# Designing a nanobody against a bacterial peptidase

The target was a peptidase from Desulforhabdus amnigena.

Target sequence: MSTFWSRSIFATMQGTIWLYFTADVEHPVVELLESRLAGFFPCTVRLGEQIGLPKNAFVPSRGQYRASLVLQRLRELGPSGDFRLAIIGADLFEAGLNFVFGQADVLHRCAVISLKRLHMEYPGRPLTRGVFCHRVLTEAVHEIGHLAGLGHCPDPTCVMHFSNSLIDTDRKGPGFCKNCRSLFYKP

Starting nanobody, numbered sequentially along the chain: QVQLQESGGGLVQAGGSLRLSCAAAGRTFSIIAMGWFRQAPGKEREFVGTMRLGLGSTYYADSVKGRFIISRDNAKNTVYLQMNSLKPEDTAVYYCAALDVSSRLGQEPNYWGQGTQVTVSS

Computed backbone of the complex, before any changes:
Amino acid sequence: MSTFWSRSIFATMQGTIWLYFTADVEHPVVELLESRLAGFFPCTVRLGEQIGLPKNAFVPSRGQYRASLVLQRLRELGPSGDFRLAIIGADLFEAGLNFVFGQADVLHRCAVISLKRLHMEYPGRPLTRGVFCHRVLTEAVHEIGHLAGLGHCPDPTCVMHFSNSLIDTDRKGPGFCKNCRSLFYKP
Amino acid sequence: QVQLQESGGGLVQAGGSLRLSCAAAGRTFSIIAMGWFRQAPGKEREFVGTMRLGLGSTYYADSVKGRFIISRDNAKNTVYLQMNSLKPEDTAVYYCAALDVSSRLGQEPNYWGQGTQVTVSS
Repeated sequence: MSTFWSRSIFATMQGTIWLYFTADVEHPVVELLESRLAGFFPCTVRLGEQIGLPKNAFVPSRGQYRASLVLQRLRELGPSGDFRLAIIGADLFEAGLNFVFGQADVLHRCAVISLKRLHMEYPGRPLTRGVFCHRVLTEAVHEIGHLAGLGHCPDPTCVMHFSNSLIDTDRKGPGFCKNCRSLFYKP
Repeated sequence: QVQLQESGGGLVQAGGSLRLSCAAAGRTFSIIAMGWFRQAPGKEREFVGTMRLGLGSTYYADSVKGRFIISRDNAKNTVYLQMNSLKPEDTAVYYCAALDVSSRLGQEPNYWGQGTQVTVSS
């Protein structure tokens, strides 16, 4: 059709992904992301300074932070041409939603993920260190994938697949399908 | 929901230049690409160009390559189409379009503007 959206077959993602952690994030999570995240993107991964959350982003009646206000603060950190990912222990929501696992602001190259709901268990899936780390990596890769220009993927084993629940996150894992990888990673 | 508002259309002589603007409002944080389409009288709507917002890369239809440039103002959530060396065949209604995280590149845009008329006189 003449209305088909144009395809940018290859656009190399380059530069630095800066990681920012709130004080309540445990050290093994910091080590996990610092060591593993570079395997998924053609980028350098570096630690930024420890961050606090903006007090005006907290909604006491929800016990949650509004993700868009957290992102507004985050876009002011680090070099504007680099990518920024915040990892927080507190719970997130966005207008119209009960909660979010994370959110990306693609235009400003920043994203946030919350660890709060990644600790949950469901029947047949007890929480282990391995399960938790796998979830953390999956959500981090998913949000940075949005910064690379990827939308949601229909392949339920691709990291870009939309997660309605932790079951979806556990099924997909942190790996890109071939099609999604080719859109930001030049062979 | 995302709302797109084009502006900057008008009448211009062949060889001239014009800059279109597209301001995005609403859930703009989820937009992964913005771009331009056009529809000339009696013709099907055609692709003009796109920008991947996170990476900043652009891609253009062959008919406008080298003459049209997409740029952005991050603070205003606005994308521009700078049209140079305009020809009478560039006469069309120009539409801003956006793709959000719920879709993939290569799919139809999720959001469309109302369109702005560009008329290039000989």

Nothing was tested in a lab; all structures and binding effects here are computed predictions.

## CDR2 beside the target's Arg109

The first design changed the nanobody's glycine 54 to tyrosine and was predicted to bind far worse. The glycine's backbone had hydrogen-bonded to the target's Arg109, but with tyrosine the complex could not be placed reliably. This spot may lack room for a ring or need a backbone shape that glycine adopts easily. The starting sequence remained the incumbent, the best design so far.

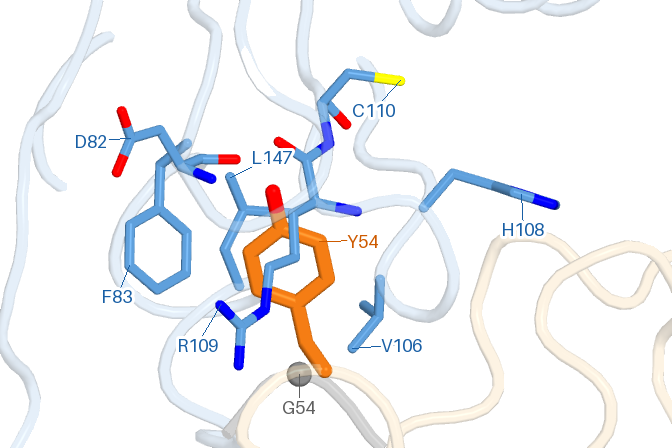
Glycine 54 to tyrosine, overlaid on the earlier pose, with the old side chain gray, the new one orange and target residues, including Phe83 and Arg109, blue. Here and below, any dashes link polar atoms that lie close in one sampled model; only those that persist from model to model count as bonds in the text.

## CDR1 and the base of CDR3

Swapping phenylalanine 29 to methionine, in CDR1, was predicted to strengthen binding. The ring had rested against the target's Glu94, Gln103 and Asp105. Methionine kept Asp105 and a backbone hydrogen bond to the target's Val106, but traded the other two for Ser68 and Leu71. Its flexible, nonpolar chain probably found a better partner in that leucine. This design became the incumbent.

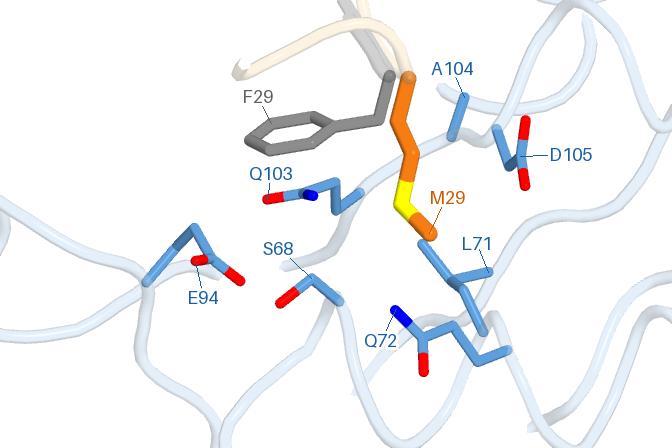
Phenylalanine 29 to methionine, with the target's Ser68, Leu71, Glu94, Gln103 and Asp105.

In CDR3, glutamate 108 to aspartate was predicted to be neutral and was not kept. Glutamate had hydrogen-bonded to the target's Thr3 and leaned on Phe4, whereas the shorter acid only grazed Trp5. The nanobody's Pro109 picked up the Phe4 contact, perhaps compensating.

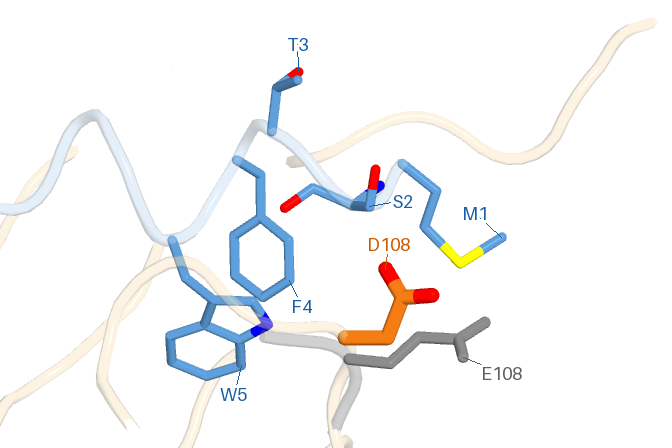
Glutamate 108 to aspartate, with the target's Thr3, Phe4 and Trp5.

Changing methionine 29 to leucine was disfavored by the calculation. Leucine touched the target's Ser68, Gln103 and Asp105 but lost Leu71 and the backbone bond to Val106. Like phenylalanine, it missed Leu71, suggesting that methionine's slender reach mattered more than hydrophobicity alone.

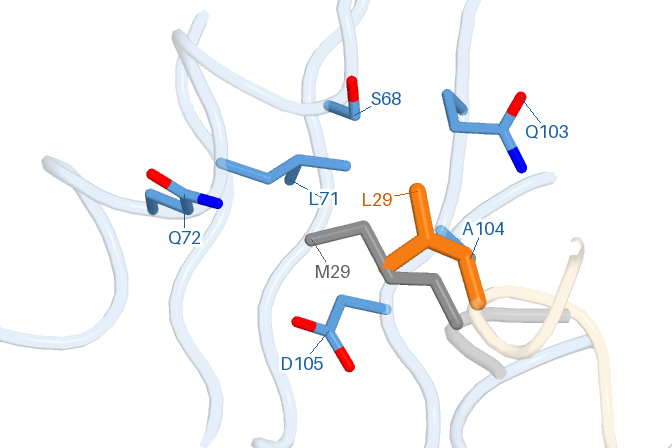
Methionine 29 to leucine, with the target's Ser68, Leu71, Gln103 and Asp105.

The next design combined methionine 29 to leucine, threonine 50 to tryptophan and glutamine 107 to asparagine, and was predicted to weaken binding. Leucine again missed the target's Leu71. Trp50 in CDR2 lay against the target's Trp5, as threonine had, while Asn107 in CDR3 lost glutamine's backbone hydrogen bond to that residue. Since the leucine swap had been disfavored alone, this said little about the other two.

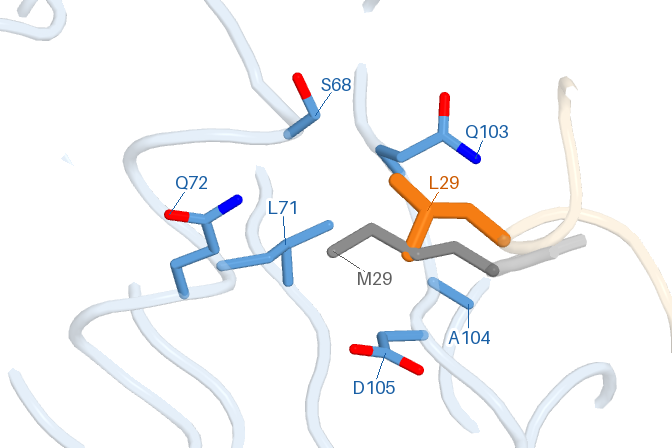
Methionine 29 to leucine in the three-swap design, with the target's Ser68, Leu71 and Asp105.

## The middle of CDR3 and the edge of CDR1

Leucine 105 to phenylalanine left predicted binding about the same. Leucine had only brushed the target's Trp5, Ser8, Gly149 and Leu183, while the ring settled against Trp5 and Ile9. The closer contact brought no clear gain, and leucine stayed.

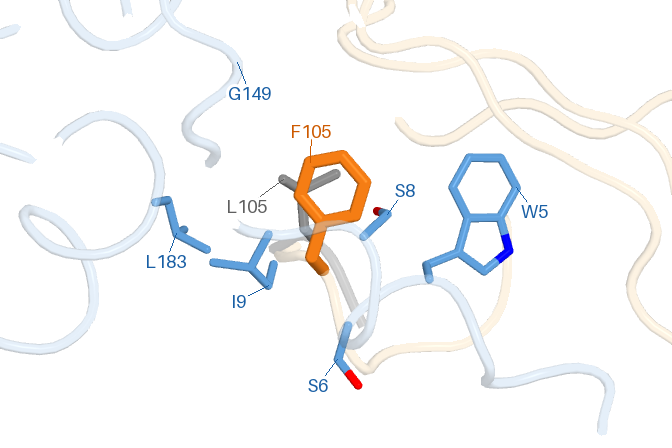
Leucine 105 to phenylalanine, with the target's Trp5, Ser8, Ile9 and Leu183.

Together, leucine 105 to histidine, glycine 106 to asparagine and glutamine 107 to phenylalanine were predicted to be deleterious. His105 met the target's Cys153 and Cys180, and Asn106 lost glycine's faint contact with Phe4 and Trp5. Phe107 gave up the backbone bond to the target's Trp5 and lay against Ser6 and Leu183. The loop appears to have rearranged, but no single swap could be blamed.

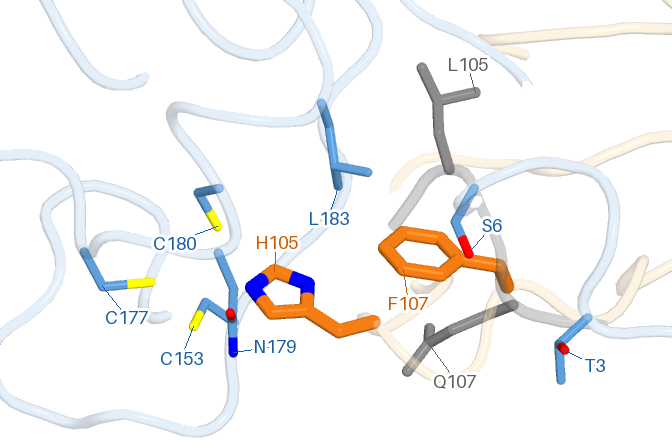
Leucine 105 to histidine and glutamine 107 to phenylalanine, with the old binder overlaid on the new pose beside the target's Ser6, Cys153, Cys180 and Leu183.

Back in CDR1, serine 30 to alanine was predicted to be neutral. Serine had no lasting contact and alanine merely skimmed the target's Ala104, so the hydroxyl probably contributed little. The incumbent stood.

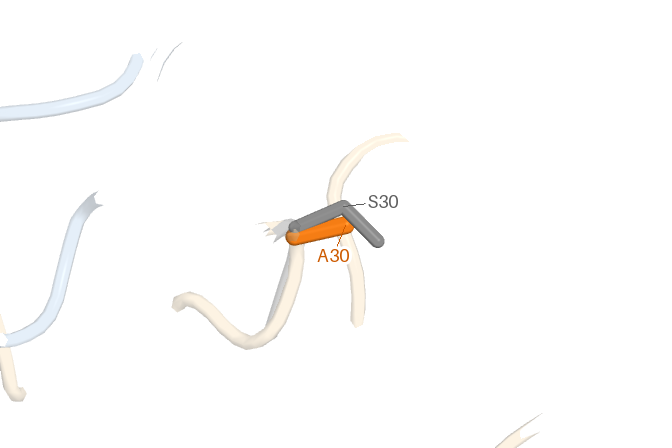
Serine 30 to alanine, with no target residue near enough to be shown.

## CDR2 and the far end of CDR3

Leucine 55 to phenylalanine, in CDR2, was strongly disfavored by the calculation. Leucine had nestled among the target's Ala11, Met13, Phe83 and Ala148, with its backbone bonded to Arg109. Phenylalanine exchanged Ala11 for Thr12 and lost that bond, and the nanobody's Arg52 lost its bond to the backbone of the target's Leu183. The ring may have been too bulky for this hydrophobic patch.

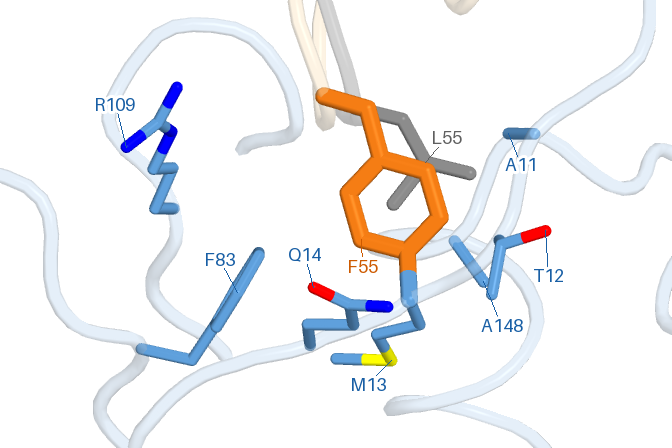
Leucine 55 to phenylalanine, with the target's Ala11, Thr12, Met13, Phe83 and Ala148.

With proline 109 to leucine, the nanobody was predicted to bind much worse. Proline had sat against the target's Trp5, but leucine found no stable partner. Hydrogen bonds also vanished between the nanobody's Arg52, Asn74 and Val101 and the target's Leu183, His108 and His152, respectively. Such scattered losses suggest that proline's rigid ring helped shape CDR3 and seat the whole binder.

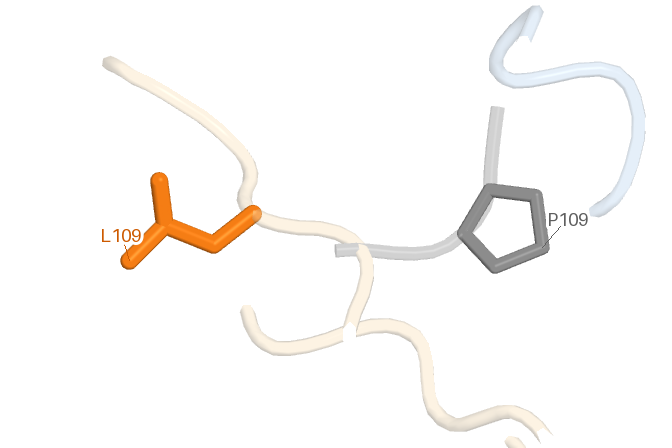
Proline 109 to leucine, with the old binder overlaid on the new pose and no target residue close enough to draw.

Next door, glutamate 108 to valine was predicted to weaken binding. Valine kept only a glancing contact with the target's Thr3, and the nanobody's Phe37 and Arg52 lost contacts with the target's Trp5 and Ala148. Aspartate had given up the Thr3 hydrogen bond without penalty, so the likelier problem was replacing an acid with a branched, nonpolar side chain.

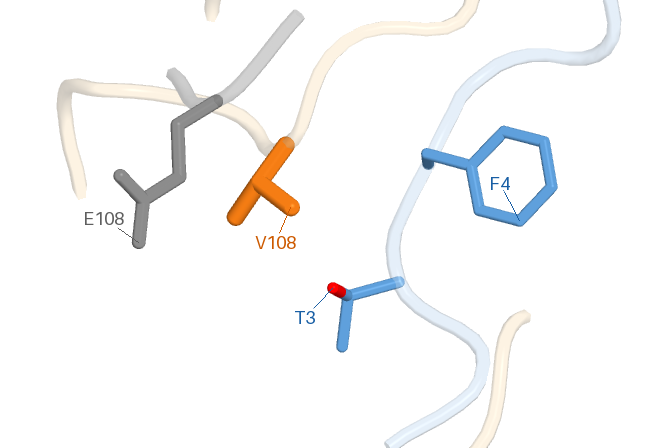
Glutamate 108 to valine, with the target's Thr3 and Phe4.

Tyrosine 59 to tryptophan, in CDR2, made no real difference to predicted binding and was not adopted. Tyrosine had rested on the target's Arg7 and Ile9, while tryptophan held no consistent contact. Those contacts apparently counted for little in this pose.

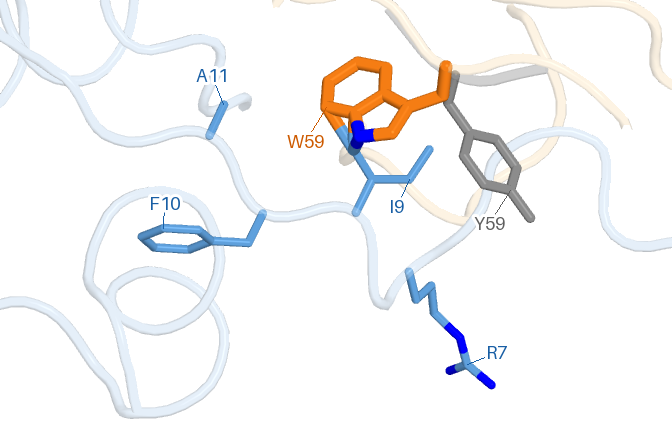
Tyrosine 59 to tryptophan, with the target's Arg7, Ile9 and Phe10.

## Along CDR2

One design joined threonine 50 to tryptophan, serine 57 to threonine and, in CDR3, leucine 99 to alanine. The calculation favored it, and it became the incumbent. The swapped residues did not explain why: positions 50 and 99 lost their contact with the target's Trp5, and Thr57 only brushed Ala11, as serine had.

The pose shifted, however. The nanobody's framework Arg72 now lay against the target's Leu107 and hydrogen-bonded to its backbone, and Val101 in CDR3 gained packing on the target's His152. Some contacts went, including the backbone bond from the nanobody's Met29 to the target's Val106. The gain may have come from this reseating, and belongs to the three swaps jointly.

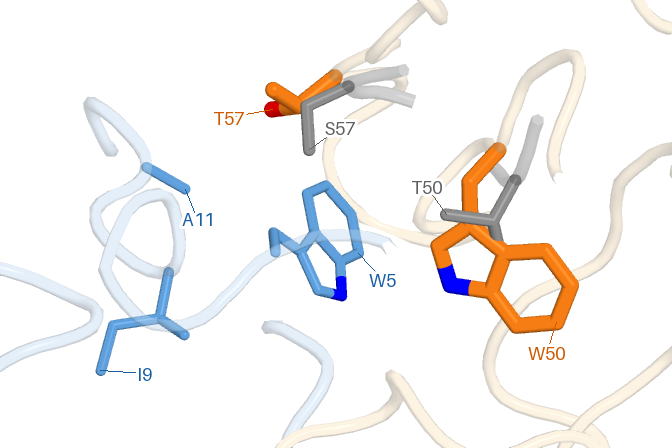
Threonine 50 to tryptophan and serine 57 to threonine, with the target's Trp5, Ile9 and Ala11.

On the new incumbent, leucine 55 to phenylalanine was predicted to be highly deleterious. The ring kept leucine's target partners, Met13, Phe83 and Ala148, and added Cys43 and Leu147, but the nanobody's Arg72 lost its hold on the target's Leu107. In both backgrounds, then, the larger side chain seemed to disturb contacts elsewhere.

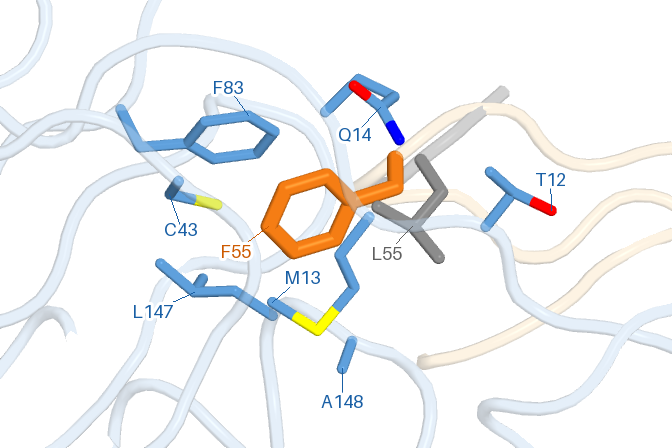
Leucine 55 to phenylalanine, with the target's Met13, Cys43, Phe83, Leu147 and Ala148.

## Around the target's Trp5 and Ile9

Glutamine 107 to asparagine, now on its own, was predicted to strengthen binding and gave a new incumbent. Glutamine had touched the target's Trp5 and Ile9; asparagine kept only Trp5. Meanwhile the nanobody's Phe47 reached the target's Trp5, its Arg52 bonded to the backbone of Ile9, and its Thr57 closed on Ala11. In this pose, the shorter amide may have let the target's N-terminal loop settle closer.

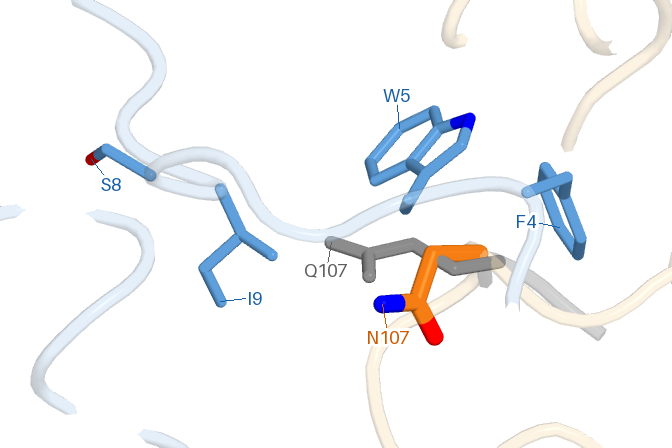
Glutamine 107 to asparagine, with the target's Phe4, Trp5 and Ile9.

The calculation disfavored asparagine 107 to aspartate. The acid left the target's Trp5 and only grazed Phe4. The nanobody's Arg52 lost its bonds to the backbone of the target's Ile9 and Gly149, though it gained one to Leu183. The two side chains are nearly the same size, so a negative charge probably suited this aromatic surface poorly.

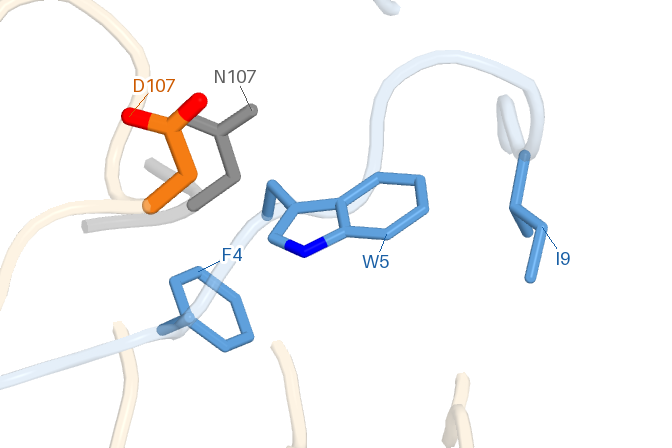
Asparagine 107 to aspartate, with the target's Phe4, Trp5 and Ile9.

Tyrosine 59 to histidine was predicted to bind worse. By now tyrosine lay against the target's Trp5 and Ile9 and hydrogen-bonded to the backbone of Ile9 and Phe10. Histidine touched and bonded to Phe4 instead, and the recently gained contacts of the nanobody's Phe47 and Arg52 disappeared. The smaller ring probably could not replace tyrosine's reach. The neutral tryptophan swap had come in the earlier pose, before these hydrogen bonds formed.

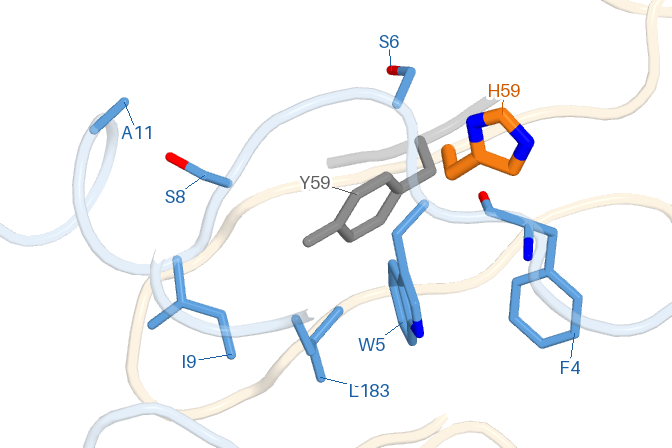
Tyrosine 59 to histidine, with the target's Phe4, Trp5 and Ile9.

## The whole interface

The best design carried Met29, Trp50, Thr57, Ala99 and Asn107. It was predicted to bind far better than the starting nanobody, with a confidently modelled interface.

Final sequence: QVQLQESGGGLVQAGGSLRLSCAAAGRTMSIIAMGWFRQAPGKEREFVGWMRLGLGTTYYADSVKGRFIISRDNAKNTVYLQMNSLKPEDTAVYYCAAADVSSRLGNEPNYWGQGTQVTVSS

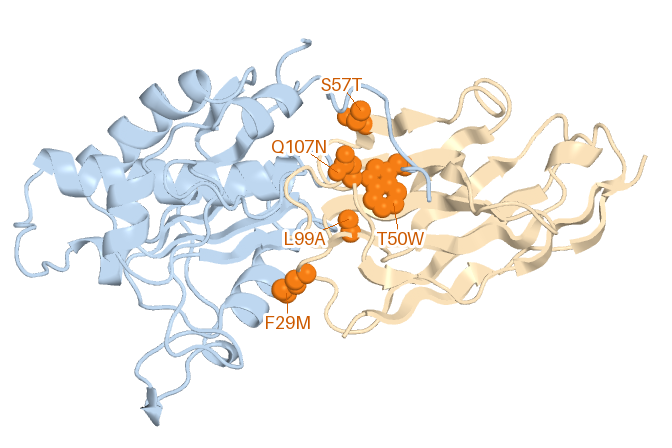
The final complex, with the target pale blue, the nanobody pale orange and the side chains that differ from the start as orange spheres.

Against this target, the predictions favor a flexible, nonpolar methionine at nanobody position 29, reaching the target's Leu71. In CDR2 they favor glycine at 54, beside the target's Arg109, and leucine at 55, against its Met13, Phe83 and Ala148.

The target's N-terminal loop was held by aromatic packing and backbone hydrogen bonds. The nanobody's Phe47, Trp50, Tyr59 and Asn107 surrounded the target's Trp5, while its Arg52 and Tyr59 bonded to the backbone of Ile9. Here the predictions favor tyrosine at 59, a short neutral amide at 107, either acid at 108 and proline at 109, with Trp50, Thr57 and Ala99 supported only as a set.

Further contacts, never swapped directly, came from the nanobody's Leu53, Arg72 and Asn77 around the target's Leu107, and from backbone bonds joining its Val101, Ser103 and Arg104 to the target's Gly151 and His152.

The calculations argue most strongly against tyrosine at nanobody position 54, phenylalanine at 55 and leucine at 109. They also disfavor leucine at 29, histidine at 59, aspartate at 107 and valine at 108.